A tryptophan set in a helix, with a leucine and several glutamates nearby, marks the binding site on the target, a *Paenibacillus* MntA family adenylyltransferase antitoxin from a type VII toxin-antitoxin system. The binder is a helical minibinder of 64 residues. All structures and outcomes described here are model predictions, and none comes from an experiment.

Target sequence: MLLDPSIRQHFMRTASEHRNVRRVFLFGSRAKGDADERSDIDLAVEAPEADEREWLEIMHQLEDFETLLAMDIIRLDEASSSLREVIYKEGQIVYEQPKGETKPDELRQRDHAVKGSD

Starting binder: MSEEERLMEVYLEMYRMRERIRREGLGYRALFAMVLYFAYKYPEFGPAILKFGRKLYRMFRRYQ

In the starting complex, binder helix 1 lies along the target helix that carries W55. Binder M8, L12 and Y15 all contact target L56, and Y15 also hydrogen-bonds to target W55 and E78. Binder E9, R16 and R18 form salt bridges with target R53, E52 and E78, respectively. Helix 3 reaches target E63 and strand residues D42, D72 and I74. Each variant is compared with the parent, the best design up to that point.

## Variant 1: R18K

R18K is neutral in the calculation, and the parent is kept. The helix 1 arginine forms a salt bridge with target E78, which the shorter lysine only grazes. Elsewhere, binder M59 gains a contact with target M59. The bridge from position 18 appears dispensable.

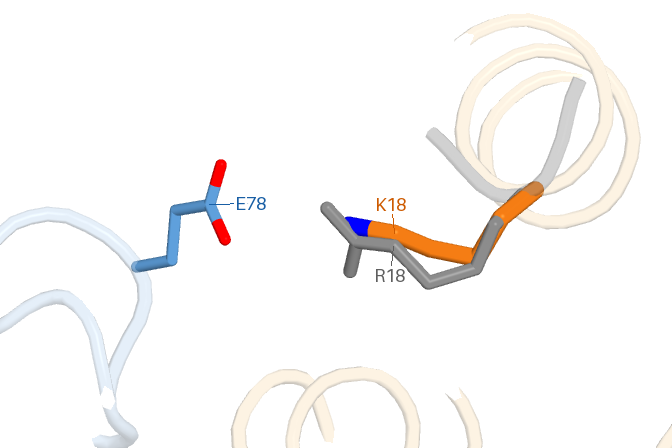
R18K near target E78, with the old side chain in gray, the new one in orange and target residues in blue. Dashes in these pictures mark polar contacts in a single prediction; the description keeps to bonds found in a majority of the models.

## Variant 2: Y15R, R16K, Y63V

These edits together give a predicted loss. In the parent, Y15 lies against target E52, W55 and L56, R16 pairs with target E52, and Y63 rests on target I74. The variant has no reliable modelled placement, so its contacts cannot be read and no single edit can be blamed.

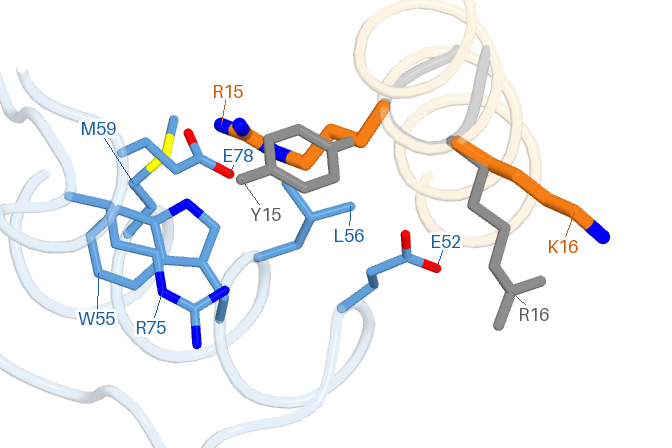
Y15R and R16K laid onto the parent's pose, with target E52, W55, L56 and E78.

## Variant 3: Y15K

Y15K alone is strongly disfavored by the calculation, and the complex is again uncertain. Lysine might seem suited to the nearby target glutamates, but a flexible, charged chain probably cannot replace a ring that covers target W55 and L56 while holding a hydroxyl in position.

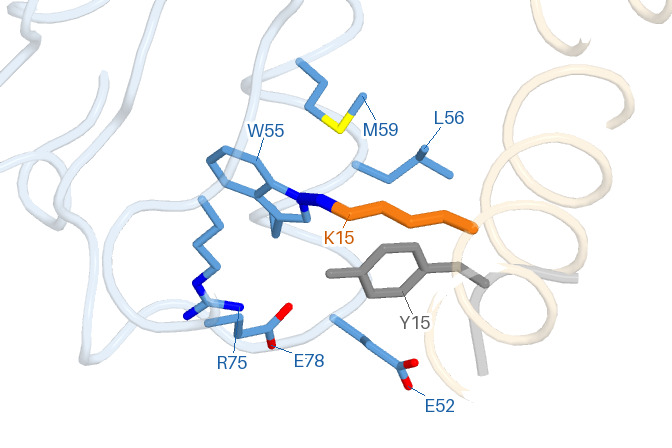
Y15K with target E52, W55, L56 and E78.

## Variant 4: M8F, E19K

The predicted effect of M8F with E19K is positive, and this variant becomes the parent. In helix 1, M8 contacts target L56 and H60, whereas F8 contacts L56 and E57. E19 sits close to the like charge of target E78; K19 instead forms salt bridges with both E78 and E52 and packs against E52, although it lies near target R75. Binder R22 gains a hydrogen bond to the E78 backbone, Y63 also bonds to E78, and the two M59 residues meet. Turning repulsion into attraction is a plausible source of the gain, but the larger ring may contribute too.

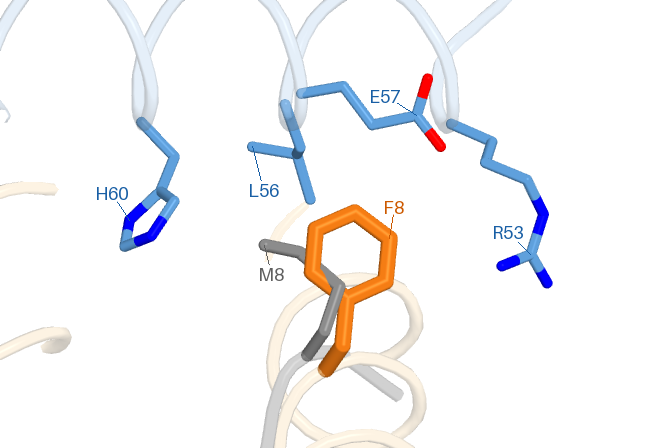
M8F with target R53, L56, E57 and H60.

## Variant 5: Y15F

Y15F is expected to reduce affinity. Phenylalanine keeps the packing on target W55 and L56 but loses the contact with E52 and the hydrogen bonds to W55 and E78. Binder K19 also stops packing against E52. Because only the hydroxyl is removed, the result suggests that this site needs the polar tip as well as the ring.

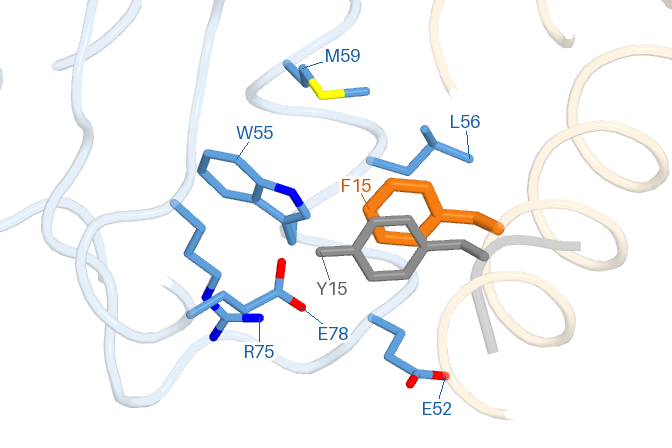
Y15F with target E52, W55, L56 and E78.

## Variant 6: R20E

R20E leaves the prediction essentially unchanged and is not carried forward. Neither side chain at this helix 1 position makes a lasting target contact, which probably explains why a charge reversal is tolerated. The hydrogen bond from binder Y63 to target E78 disappears at no evident cost.

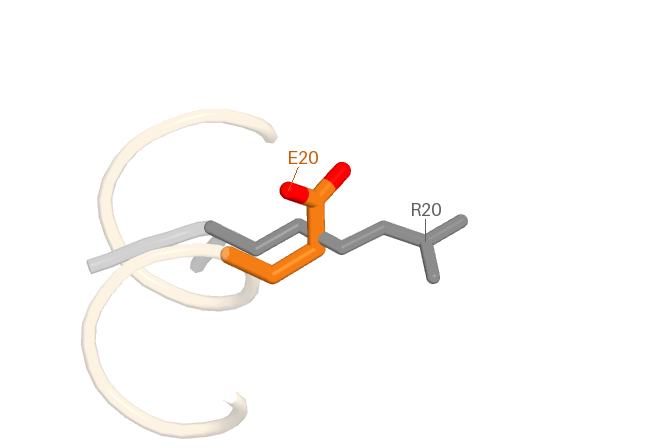
R20E, with no target residue close enough to be drawn.

## Variant 7: F8D, R16H

A large predicted loss follows F8D with R16H. The model cannot place this variant with confidence. Aspartate would put a negative charge where F8 meets target L56 and E57, and the shorter, mostly neutral histidine is unlikely to keep the R16 salt bridge to target E52. Either could be responsible.

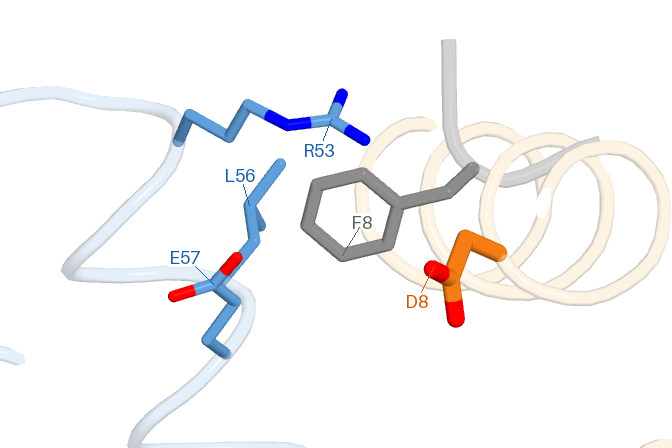
F8D with target R53, L56 and E57.

## Variant 8: Y11V, Y15W, R16Y

The calculation strongly disfavors this combination, and no dependable complex emerges. Binder Y11 only brushes target L56 in the parent, but the other edits remove the Y15 hydroxyl and the charge that pairs R16 with target E52. Two bulky new rings may also crowd helix 1, though their separate effects are unknown.

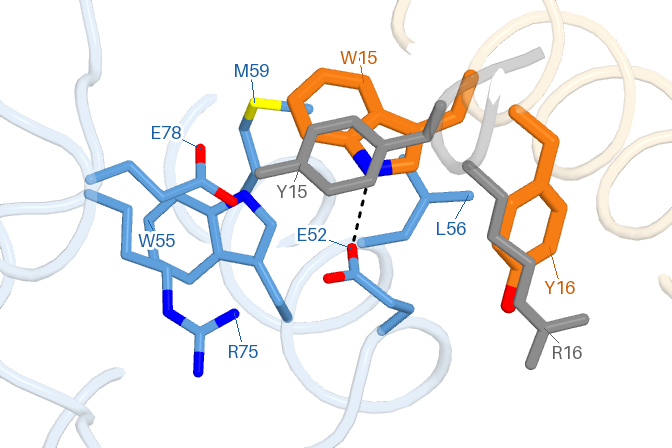
Y15W and R16Y with target E52, W55, L56 and E78.

## Variant 9: F8M, Y11L

For F8M with Y11L, the predicted effect is negative. The restored methionine keeps target L56 but gives up E57, while L11 touches L56 as lightly as the tyrosine does. Binder K19 loses its packing against target E52. This fits a preference for phenylalanine at position 8, although Y11L could share the cost.

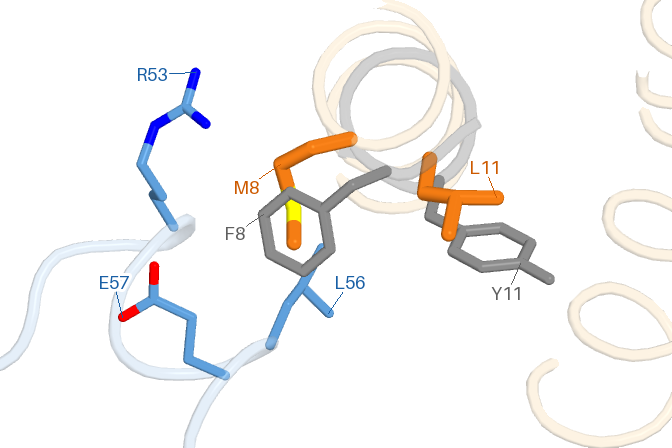
F8M and Y11L with target R53, L56 and E57.

## Variant 10: L12A, Y15E, R18A

These edits are expected to reduce affinity sharply. The binding geometry is uncertain, so the explanation rests on the parent. Alanine removes most of the L12 side chain that covers target E52, R53 and L56, and glutamate replaces the Y15 ring with a negative charge near target E52 and E78. R18A also removes a salt bridge to E78, though variant 1 suggests this matters less.

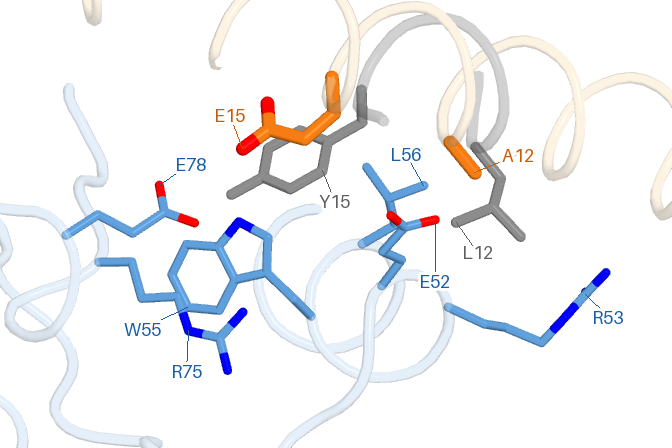
Y15E and L12A with target E52, R53, W55, L56 and E78.

## Variant 11: K19H, F52Y

K19H with F52Y is disfavored by the calculation. H19 packs against target E78 but makes neither of the lysine's salt bridges. In helix 3, binder F52 rests on target L56, whereas Y52 only skims target L56, M59 and H60. Binder Y15 also loses L56, R62 loses target F27, and Y63 loses a hydrogen bond to the target R75 backbone. Weaker charge pairing and looser packing may both contribute.

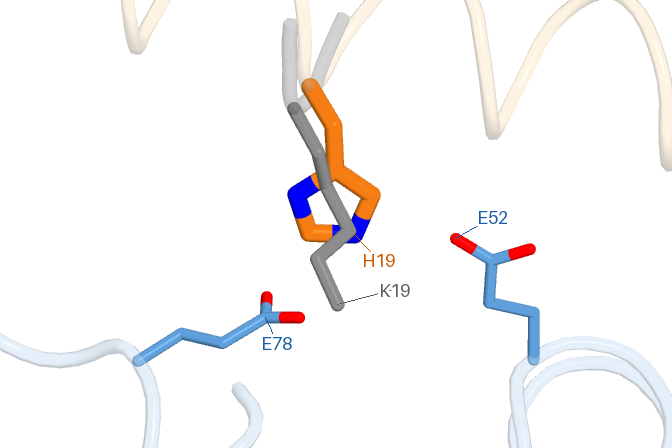
K19H with target E52 and E78.

## Variant 12: F38A, M59L, R62I

These edits bring a predicted gain, and all three enter the parent. Position 38, in helix 2, has no steady target contact before or after. In helix 3, binder M59 packs against target M59, while L59 lightly touches target M59, I73 and I74. I62 gives up the arginine's contact with target F27 and its salt bridges to D42 and D72, and packs on D72 and I74 instead. Binder K19 gains packing on target E78, and Y63 loses its hydrogen bond there. A compact nonpolar side chain may suit the strand surface better than an arginine, but no edit is isolated.

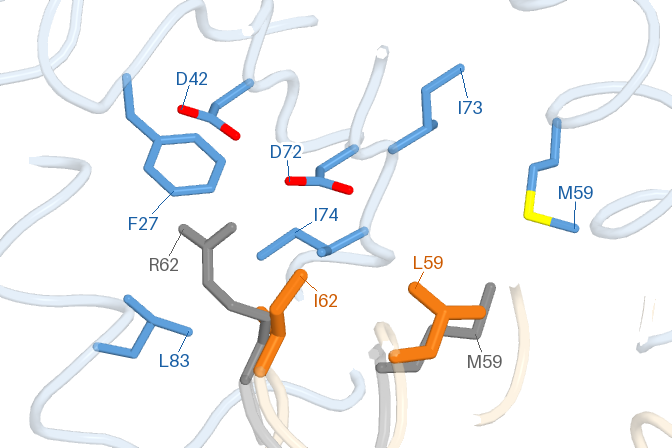
R62I and M59L with target F27, D42, M59, D72, I73 and I74.

## Variant 13: E9Q, Y15L, F52Y

The predicted effect is strongly negative, with no trustworthy binding geometry. E9Q removes the charge that pairs with target R53, and F52Y adds a hydroxyl near target L56. Y15L removes both the ring, here packed on target W55 and M59, and the hydroxyl bonded to W55 and E78. The loss agrees with the other replacements of Y15 but cannot be assigned to that edit alone.

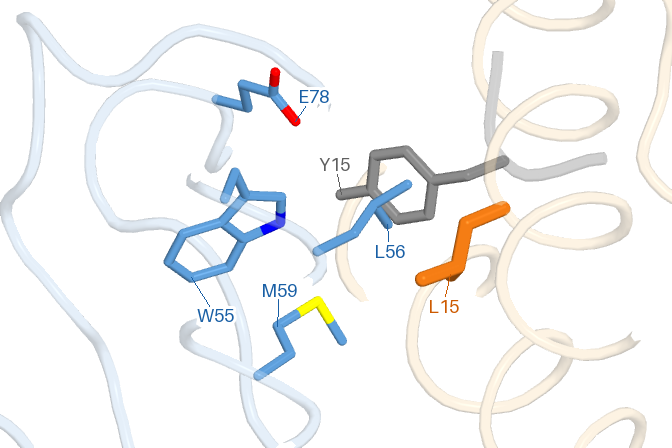
Y15L with target W55, L56, M59 and E78.

## Variant 14: R18F

R18F is strongly favored by the calculation and becomes the parent. The salt bridge to target E78 is lost, and F18 makes no persistent target contact. Elsewhere, binder L59 gains packing on target D72 and I62 on F27, while binder K19 loses packing on target E52 and binder F52 on target L56. These contacts do not explain so large a gain. The ring may act indirectly, perhaps by stabilizing the binder or adjusting how its helices sit.

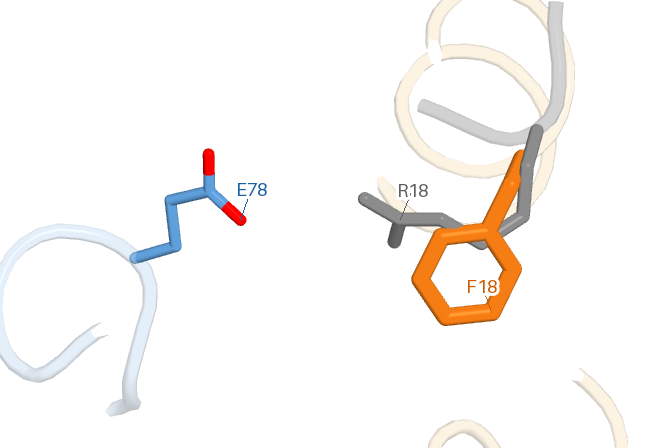
R18F near target E78.

## Variant 15: F52D, R58L

F52D with R58L produces a large predicted loss. In the parent, binder F52 grazes target L56 and H60, and R58 in helix 3 forms salt bridges with target D40 and D72. Neither replacement holds a target contact. Packing is also lost between binder Y15 and target E78, K55 and E63, and L59 and D72. The missing bridges are a likely cost, and aspartate in place of a hydrophobic ring may also unsettle the helix.

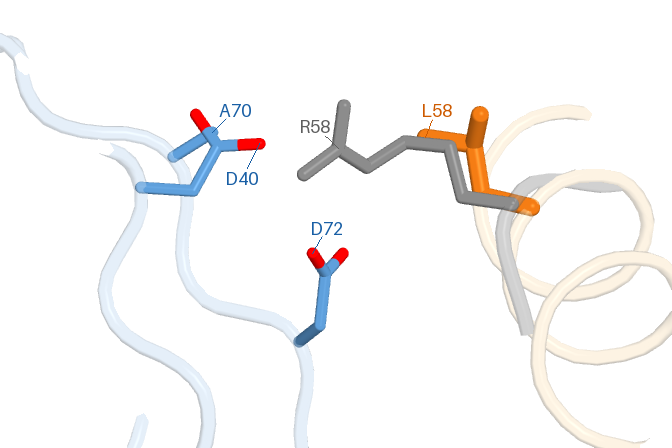
R58L with target D40, A70 and D72.

## Variant 16: E9Y, L12F, K19R

This variant is expected to reduce affinity markedly. Y9 loses the glutamate's salt bridge to target R53 and finds no substitute. F12 contacts target E52, R53 and L56, as the leucine does, and R19 keeps the lysine's bridges to E52 and E78. The R53 pairing is the clearest loss, although the larger side chains could fit poorly despite retaining their partners.

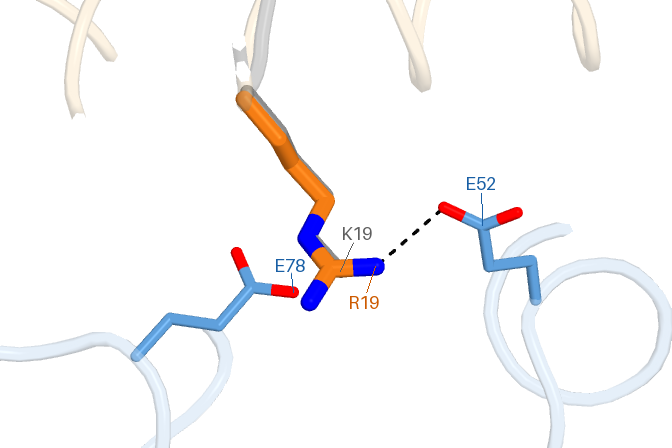
K19R with target E52 and E78.

## The final design and what the target favors

Variant 14 is the best design overall, with a large predicted gain over the start and a confidently modelled interface. It carries M8F, R18F, E19K, F38A, M59L and R62I.

Final binder: MSEEERLFEVYLEMYRMFKRIRREGLGYRALFAMVLYAAYKYPEFGPAILKFGRKLYRLFRIYQ

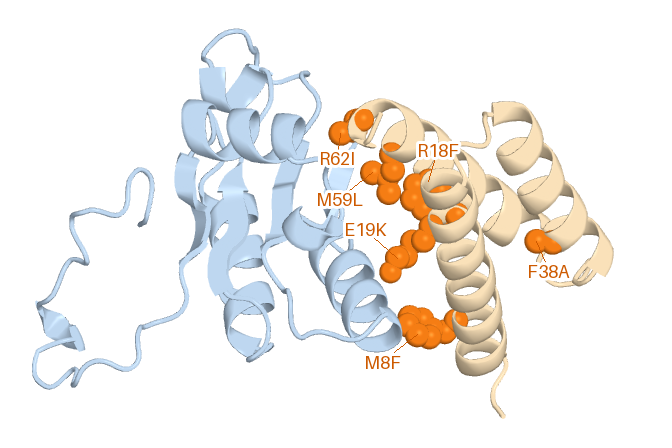
The final complex, with the target in pale blue, the binder in pale orange and side chains that differ from the start as orange spheres.

The predictions favor a nonpolar face on helix 1, with binder F8 and L12 covering target L56 and Y15 against target W55. Tyrosine at position 15 has the firmest support: every variant replacing it is disfavored, even the one that removes only its hydroxyl.

Around this patch, the predictions favor complementary charges: binder E9 for target R53, R16 and K19 for E52, K19 and R22 for E78, K55 for E63, and R58 for D40 and D72. On the strand side, they favor nonpolar L59 and I62 near target D72 and F27, with Y63 on I74. Support for these choices comes from combined edits or modelled contacts alone. Not every salt bridge is needed, since the best design drops those from positions 18 and 62, and phenylalanine is favored at 18 without a steady target contact.

The calculations argue against replacing Y15 and, less directly, against acidic residues at binder positions 8, 19 and 52, a much smaller side chain at 12, and removing the charges at 9, 16, 19 and 58.